Minibinder design against CutA

A valine on a helix near the C-terminus, a nonpolar spot in a largely acidic stretch, marked the site on the target, the divalent-cation tolerance protein CutA from Ferrimicrobium. None of these binders was made or assayed; all structures and outcomes were computed.

Target sequence: METHYCSEAFELITTTDDQVTSQRISDQLVQSRRTPCVKIYPGCLSRYFWNGSWHEAAEYVIVTLALAPDLEQLTAIIKSVHNYTNPEIVARQLKILSSDYADWIQATIVELGVDEHHD

Starting binder: QRRRRELHERFRRAFDRLREALEASGNEELLRRLDALEDLLERAFARAEEGEEEREFISRLARIAYAFRDLREEARAAQ

Computed backbone of the complex, before any changes:
Amino acid sequence: METHYCSEAFELITTTDDQVTSQRISDQLVQSRRTPCVKIYPGCLSRYFWNGSWHEAAEYVIVTLALAPDLEQLTAIIKSVHNYTNPEIVARQLKILSSDYADWIQATIVELGVDEHHD
Amino acid sequence: QRRRRELHERFRRAFDRLREALEASGNEELLRRLDALEDLLERAFARAEEGEEEREFISRLARIAYAFRDLREEARAAQ
């Protein structure tokens, strides 16, 4: 089918309570050349159940676009710099409603993947 | 378009760099795979010159780019 030629697109999502870690995650995702964009949302209130009770934490939410072939490597990158031992790392599949936007995602990832520069 | 020609040249340079590394290491299997992939690359750009729809062209190129990245990573792992 035609959709097999266009890799499925996802939002890859992780959270951290540490601003420096959120920037490190963003920097590593950008440097990977496997995603066209990274967003950091500076505030959410997380409530979670742990050790028999509910807790609260202020967290940053990091969201990046990914095509299916890059999910494993992008997940490994996030784990390598994350300050949590067991971080939330999840993906949501996207139905891209703008064809120009879908084209942009693929074209950008193609361009990023072909060029490698030493720093 | 001019951006298409620039992208083609960037692919060719990247392919040439990998070929040089594989020739230095003597990896004939990866060299054969790179040659096959380069043929696909040249055919994809030729189809675009002949009027293939942009979306179809980008889809082909994405598959080639992923295959090239995998080949490049295999080459590094073989060092």

That valine, target Val110, lay against binder Phe11 from helix 1 and Leu61 and Ala65 from helix 3. Each step mutated the working design, meaning the best binder up to that point.

Step 1. S59E+L61N changed two helix 3 residues: Ser59 grazed target Gln106, and Leu61 rested on target Val110. The pair ranked worse and was dropped. No reliable pose emerged. A polar amide may suit the valine poorly, and glutamate may be repelled by the acidic surface, but the effects were not separated.

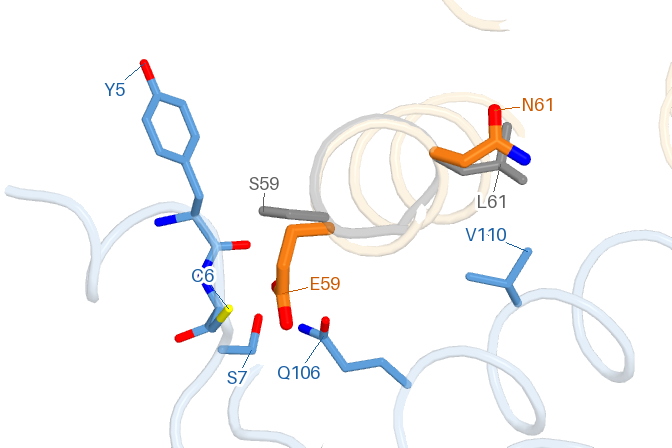
S59E+L61N laid onto the earlier pose near target Gln106 and Val110, with old side chains gray, new ones orange and target residues blue. These views use one predicted model apiece and draw its polar contacts as dashes; the text goes by what most predictions agree on, which may be fewer bonds.

Step 2. R55Q replaced a helix 3 arginine that hydrogen-bonded to target Ser99 and formed a salt bridge with Asp103. The calculation disfavored it. The binder could not be placed with confidence, possibly because neutral glutamine cannot supply the charge pairing.

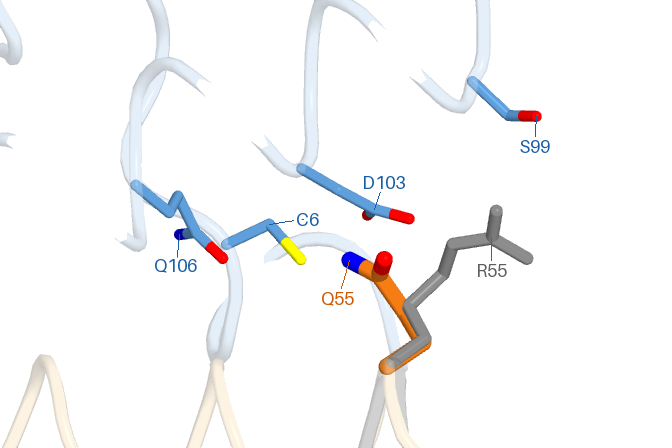
R55Q laid onto the earlier pose, beside target Ser99 and Asp103.

Step 3. L61F+Y66E altered the leucine on target Val110 and a helix 3 tyrosine that lay against target Leu67, Pro69, Asp70 and Ile109, hydrogen-bonding to Asp70. This variant came out far behind in the prediction. Its pose was uncertain. Putting a carboxylate beside Asp70 was a plausible cause, although the bulkier phenylalanine may have contributed.

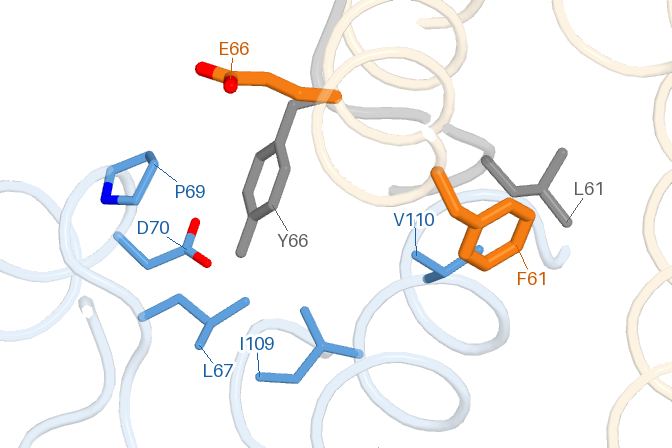
L61F+Y66E with target Leu67, Pro69, Asp70, Ile109 and Val110.

Step 4. R72P removed a helix 3 arginine that hydrogen-bonded to the backbone of target Gly113 and lay against Glu116 in a salt bridge. It was inferior by the score, leaving the starting binder in place. No dependable pose was found. Proline lacks both the charge and a backbone amide hydrogen, so it may also have disturbed the helix.

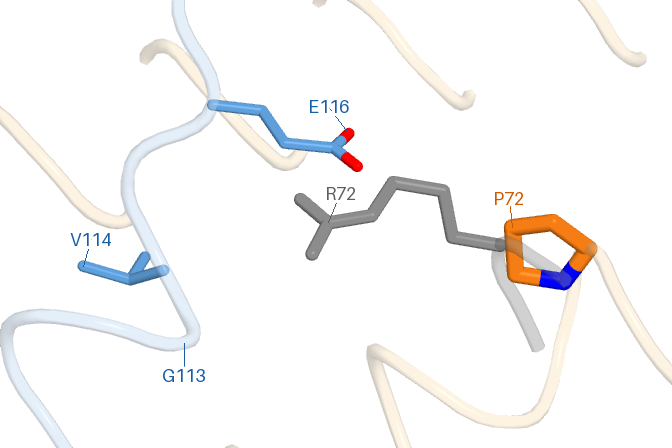
R72P laid onto the earlier pose, near target Gly113 and Glu116.

Step 5. A65V enlarged a helix 3 alanine that sat on target Val110. The modelled interaction got much stronger, and this became the working design. Val65 kept Val110 and also reached target Gly113, while binder Arg10 shifted its packing from target Glu111 to Val114. Glycine has no side chain, and the added methyl groups probably filled the hollow it leaves on the target helix.

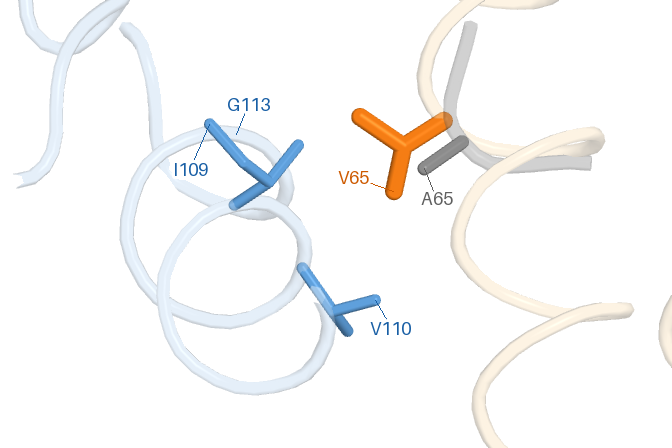
A65V with target Ile109, Val110 and Gly113.

Step 6. I58Y put an aromatic ring on helix 3 where isoleucine had touched target Gln106 and Ala107. The ranking was essentially unchanged, so Ile58 stayed. Tyrosine lay against Ala107 and Val110, and binder Ala62 picked up Gln106, suggesting an even exchange of packing.

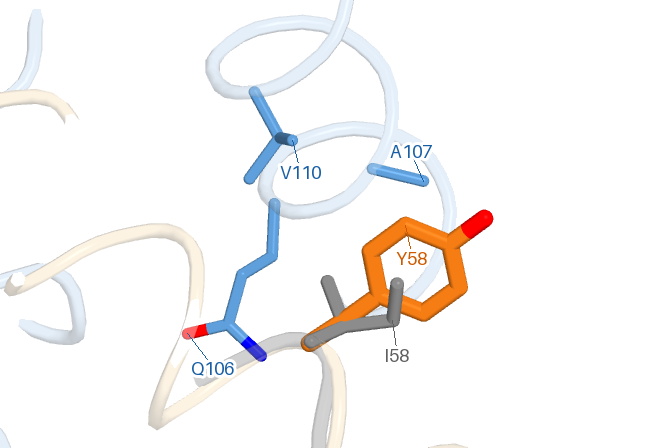
I58Y with target Gln106, Ala107 and Val110.

Step 7. R69V shortened a helix 3 arginine that hydrogen-bonded to the backbone of target Arg33, paired with Glu116 and leaned on Arg34 despite their like charges. The mutant ranked worse and was set aside. Valine touched only target Gly113, and binder Arg10 lost its contact with Val114. The arginine's polar interactions apparently outweighed any repulsion from Arg34.

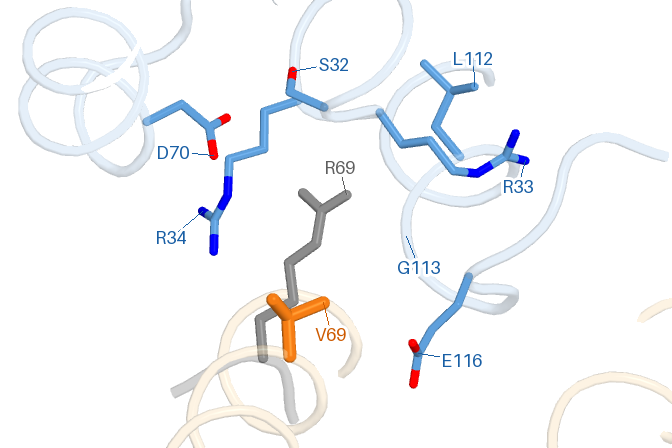
R69V with target Arg33, Arg34, Gly113 and Glu116.

Step 8. V65Q exchanged the valine covering target Val110 and Gly113 for a longer, polar residue. The calculation strongly disfavored it, and Val65 was retained. Glutamine touched the same residues and binder Ala62 gained target Gln106, but binder Tyr66 lost target Ile109. The likely cost was burying an amide without a hydrogen-bond partner in a space suited to a compact hydrocarbon.

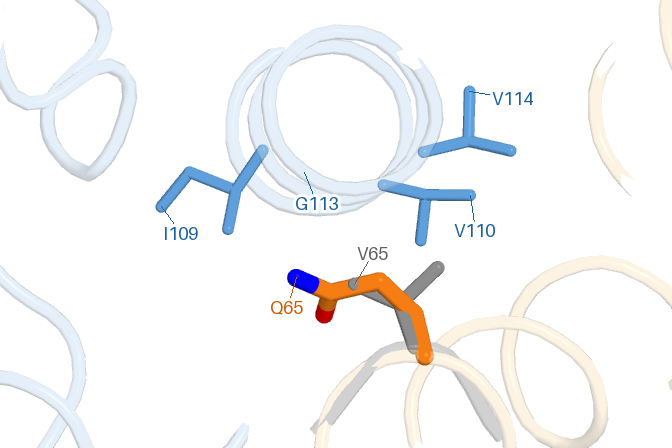
V65Q with target Ile109, Val110 and Gly113.

Step 9. I58T+R76Y changed the isoleucine on target Gln106 and Ala107, along with a late helix 3 arginine that by then had no steady partner. The combination came out behind in the prediction. Thr58 met target Tyr5 and hydrogen-bonded to Asp103, Tyr76 only brushed Gly113 and Val114, and binder Arg10 lost its hydrogen bond to the Glu111 backbone. Reduced nonpolar bulk at position 58 could explain this, but neither mutation was tried alone.

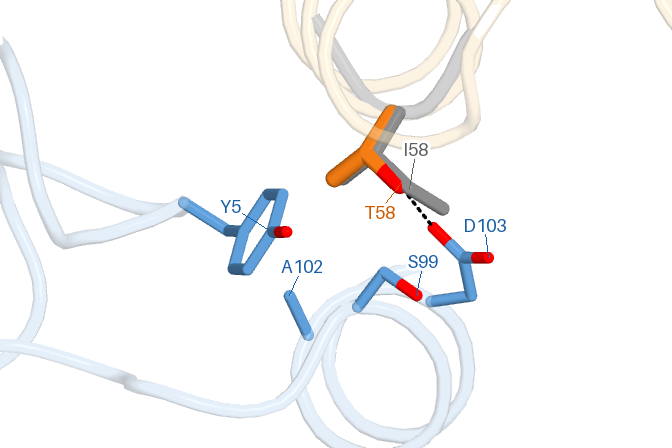
I58T, with the old binder laid onto the new pose, near target Tyr5 and Asp103.

Step 10. Y66H substituted a smaller ring for the tyrosine spanning target Leu67, Pro69, Asp70 and Ile109. It ranked far worse. Histidine preserved the Pro69 contact and the Asp70 hydrogen bond but lost Leu67 and Ile109. Binder Arg69 gained backbone hydrogen bonds to target Ser32 and Leu112, while Arg10 lost its own to Glu111. Tyrosine's broad packing therefore seemed to matter beyond its hydrogen bond.

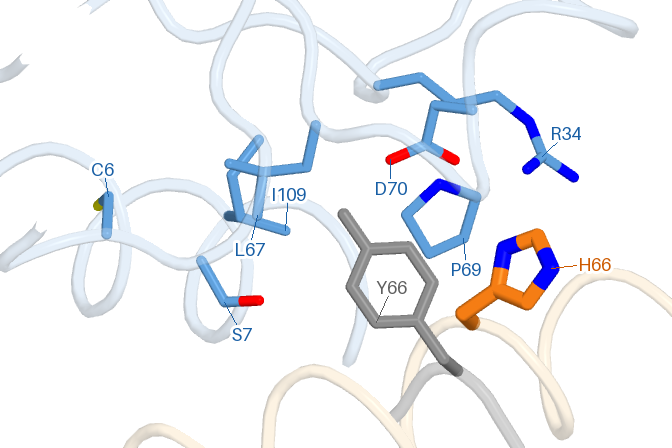
Y66H with target Leu67, Pro69, Asp70 and Ile109.

Step 11. R55L+R72T removed the arginine paired with target Asp103 and the one resting on Glu116. The modelled interaction got much weaker. The pose shifted, with Leu55 skimming the target's N-terminus and Thr72 meeting Gly113. Binder Arg3 and Leu7 found target Asp100 and Asp103, respectively, but Arg10 lost Val114, Asp115 and the Glu111 backbone. The replaced arginines may together have held the binder in register.

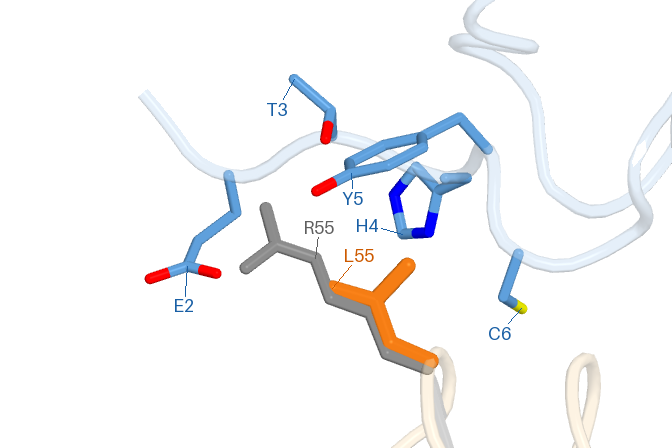
R55L, with the old binder laid onto the new pose, near target Glu2, Thr3, His4 and Tyr5.

Step 12. R69W placed a bulky ring where arginine had linked the target's Arg33 backbone and Glu116. By the score it was far inferior. Tryptophan lay against target Arg34 and Gly113 and hydrogen-bonded to the Gly113 backbone. As with valine, new packing apparently could not replace arginine's charge and flexible reach.

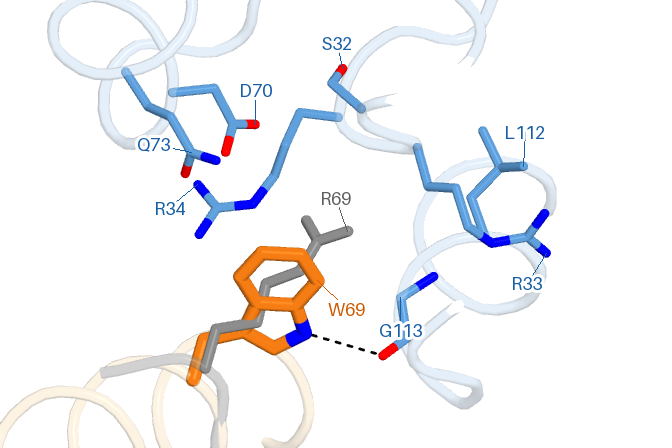
R69W with target Arg33, Arg34 and Gly113.

Step 13. Y66K swapped the tyrosine on the target's Leu67, Pro69, Asp70 and Ile109 patch for a flexible cation. The prediction put it far behind, with no trustworthy pose. Lysine could in principle pair with Asp70, but it probably could not cover the nonpolar surface as the ring had.

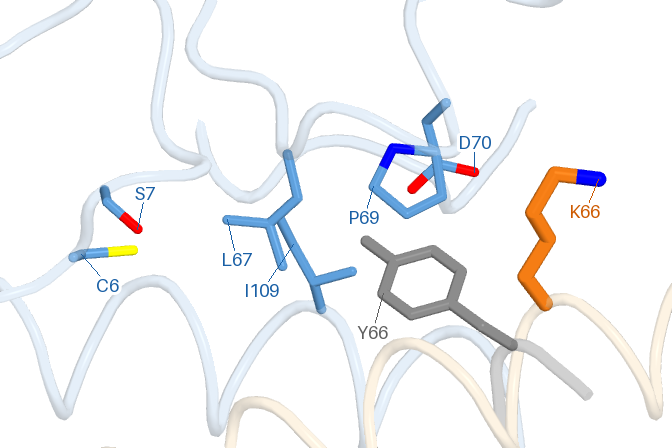
Y66K with target Leu67, Pro69, Asp70 and Ile109.

Step 14. S59Q+Y66N changed a serine then lacking any steady target contact, together with the same tyrosine. The pair was heavily disfavored by the calculation. No binding geometry was settled. Given the other substitutions at position 66, the small, polar asparagine was the likelier cause.

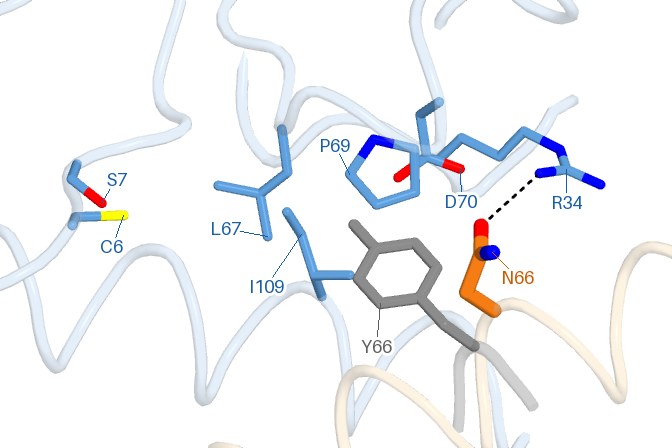
Y66N with target Leu67, Pro69, Asp70 and Ile109.

Step 15. R10Y replaced the helix 1 arginine that formed salt bridges with target Glu111 and Asp115, hydrogen-bonded to the Glu111 backbone and touched Val114. It ranked far worse, so the working design still carried only A65V. Tyrosine retained just the Val114 contact, suggesting that this acidic spot called for a positive charge.

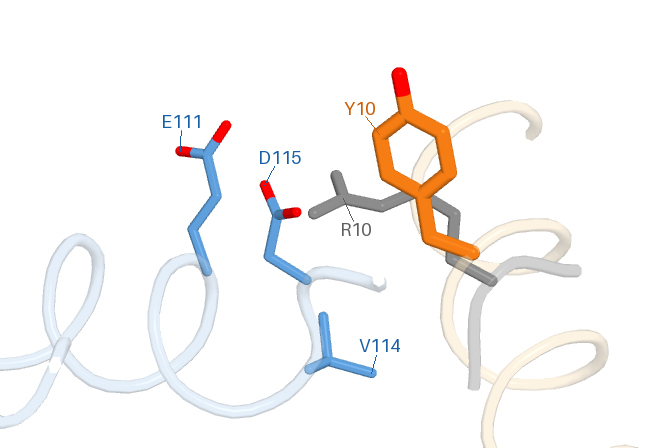
R10Y with target Glu111, Val114 and Asp115.

Step 16. A62V added bulk to a helix 3 alanine that scarcely reached target Gln106 and Val110. The calculation favored it, and it joined the working design. Val62 settled against both, and binder Leu7 gained contact with Val110, although Ile58 lost target Ala107. A modestly larger nonpolar side chain probably closed a gap.

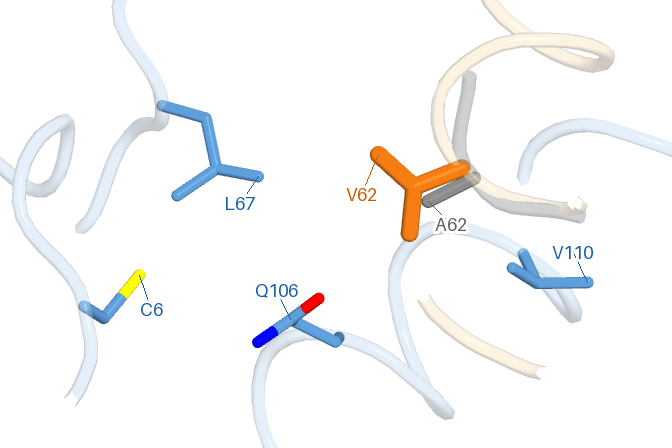
A62V with target Gln106 and Val110.

Step 17. A14L+S59Q changed a helix 1 alanine that grazed target Val114 and the serine that now grazed Gln106. The pair came out ahead in the prediction, and both were kept. Leu14 and binder Leu7 packed against Val114, and Arg69 gained a salt bridge with target Glu116, while Gln59 remained peripheral. Binder Val62 lost its packing with Val110, Val65 lost Gly113, and Arg10 lost its backbone hydrogen bond. Better coverage of Val114 was a plausible explanation, but neither mutation was isolated.

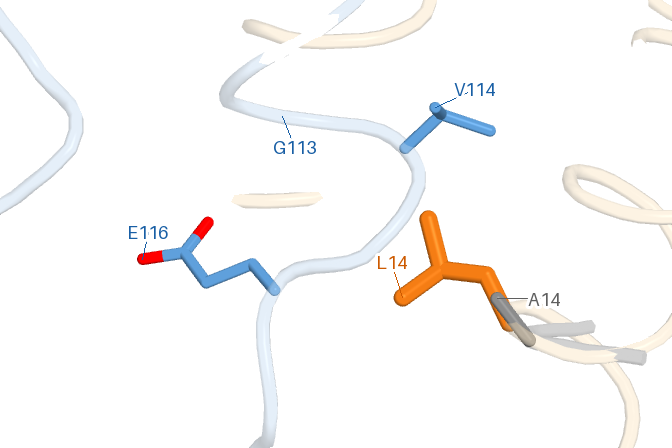
A14L with target Gly113, Val114 and Glu116.

The best design overall carried A14L+S59Q+A62V+A65V. It ranked far better than the start, and its interface was predicted with confidence.

Final binder: QRRRRELHERFRRLFDRLREALEASGNEELLRRLDALEDLLERAFARAEEGEEEREFIQRLVRIVYAFRDLREEARAAQ

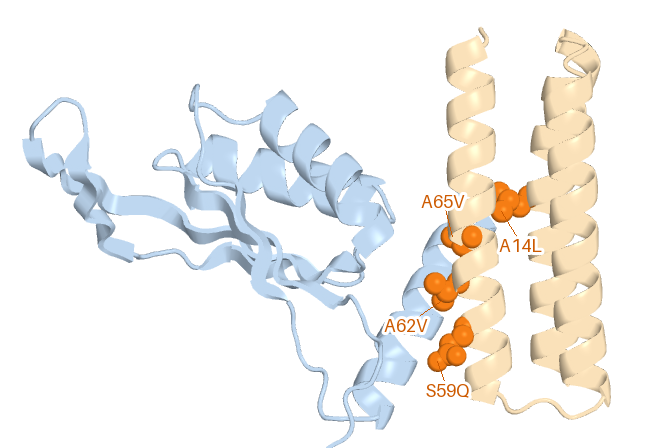
The final complex, with the target pale blue, the binder pale orange and side chains that differ from the start as orange spheres.

Taken together, the predictions favored a nonpolar center over target Val110 and Val114, supplied by binder Leu7, Phe11, Leu14 and Leu61. They preferred valine to alanine at position 62, against target Gln106, and especially at position 65. Tyrosine at 66 was superior to every replacement tried, probably because it both covered target Leu67, Pro69 and Ile109 and hydrogen-bonded to Asp70. Position 58 accepted isoleucine or tyrosine.

Around that center, the predictions favored binder arginines facing target acids: Arg10 with Glu111 and Asp115, Arg55 with Asp103, Arg69 with Asp70 and Glu116, and Arg72 with Glu116. Binder Arg17 and Arg76 also reached the target's tail at His118 in the final model. The changes to avoid, by these calculations, were a polar side chain at 65, loss of the tyrosine at 66, proline at 72, and trading the salt-bridging arginines for neutral residues, even ones that made new contacts.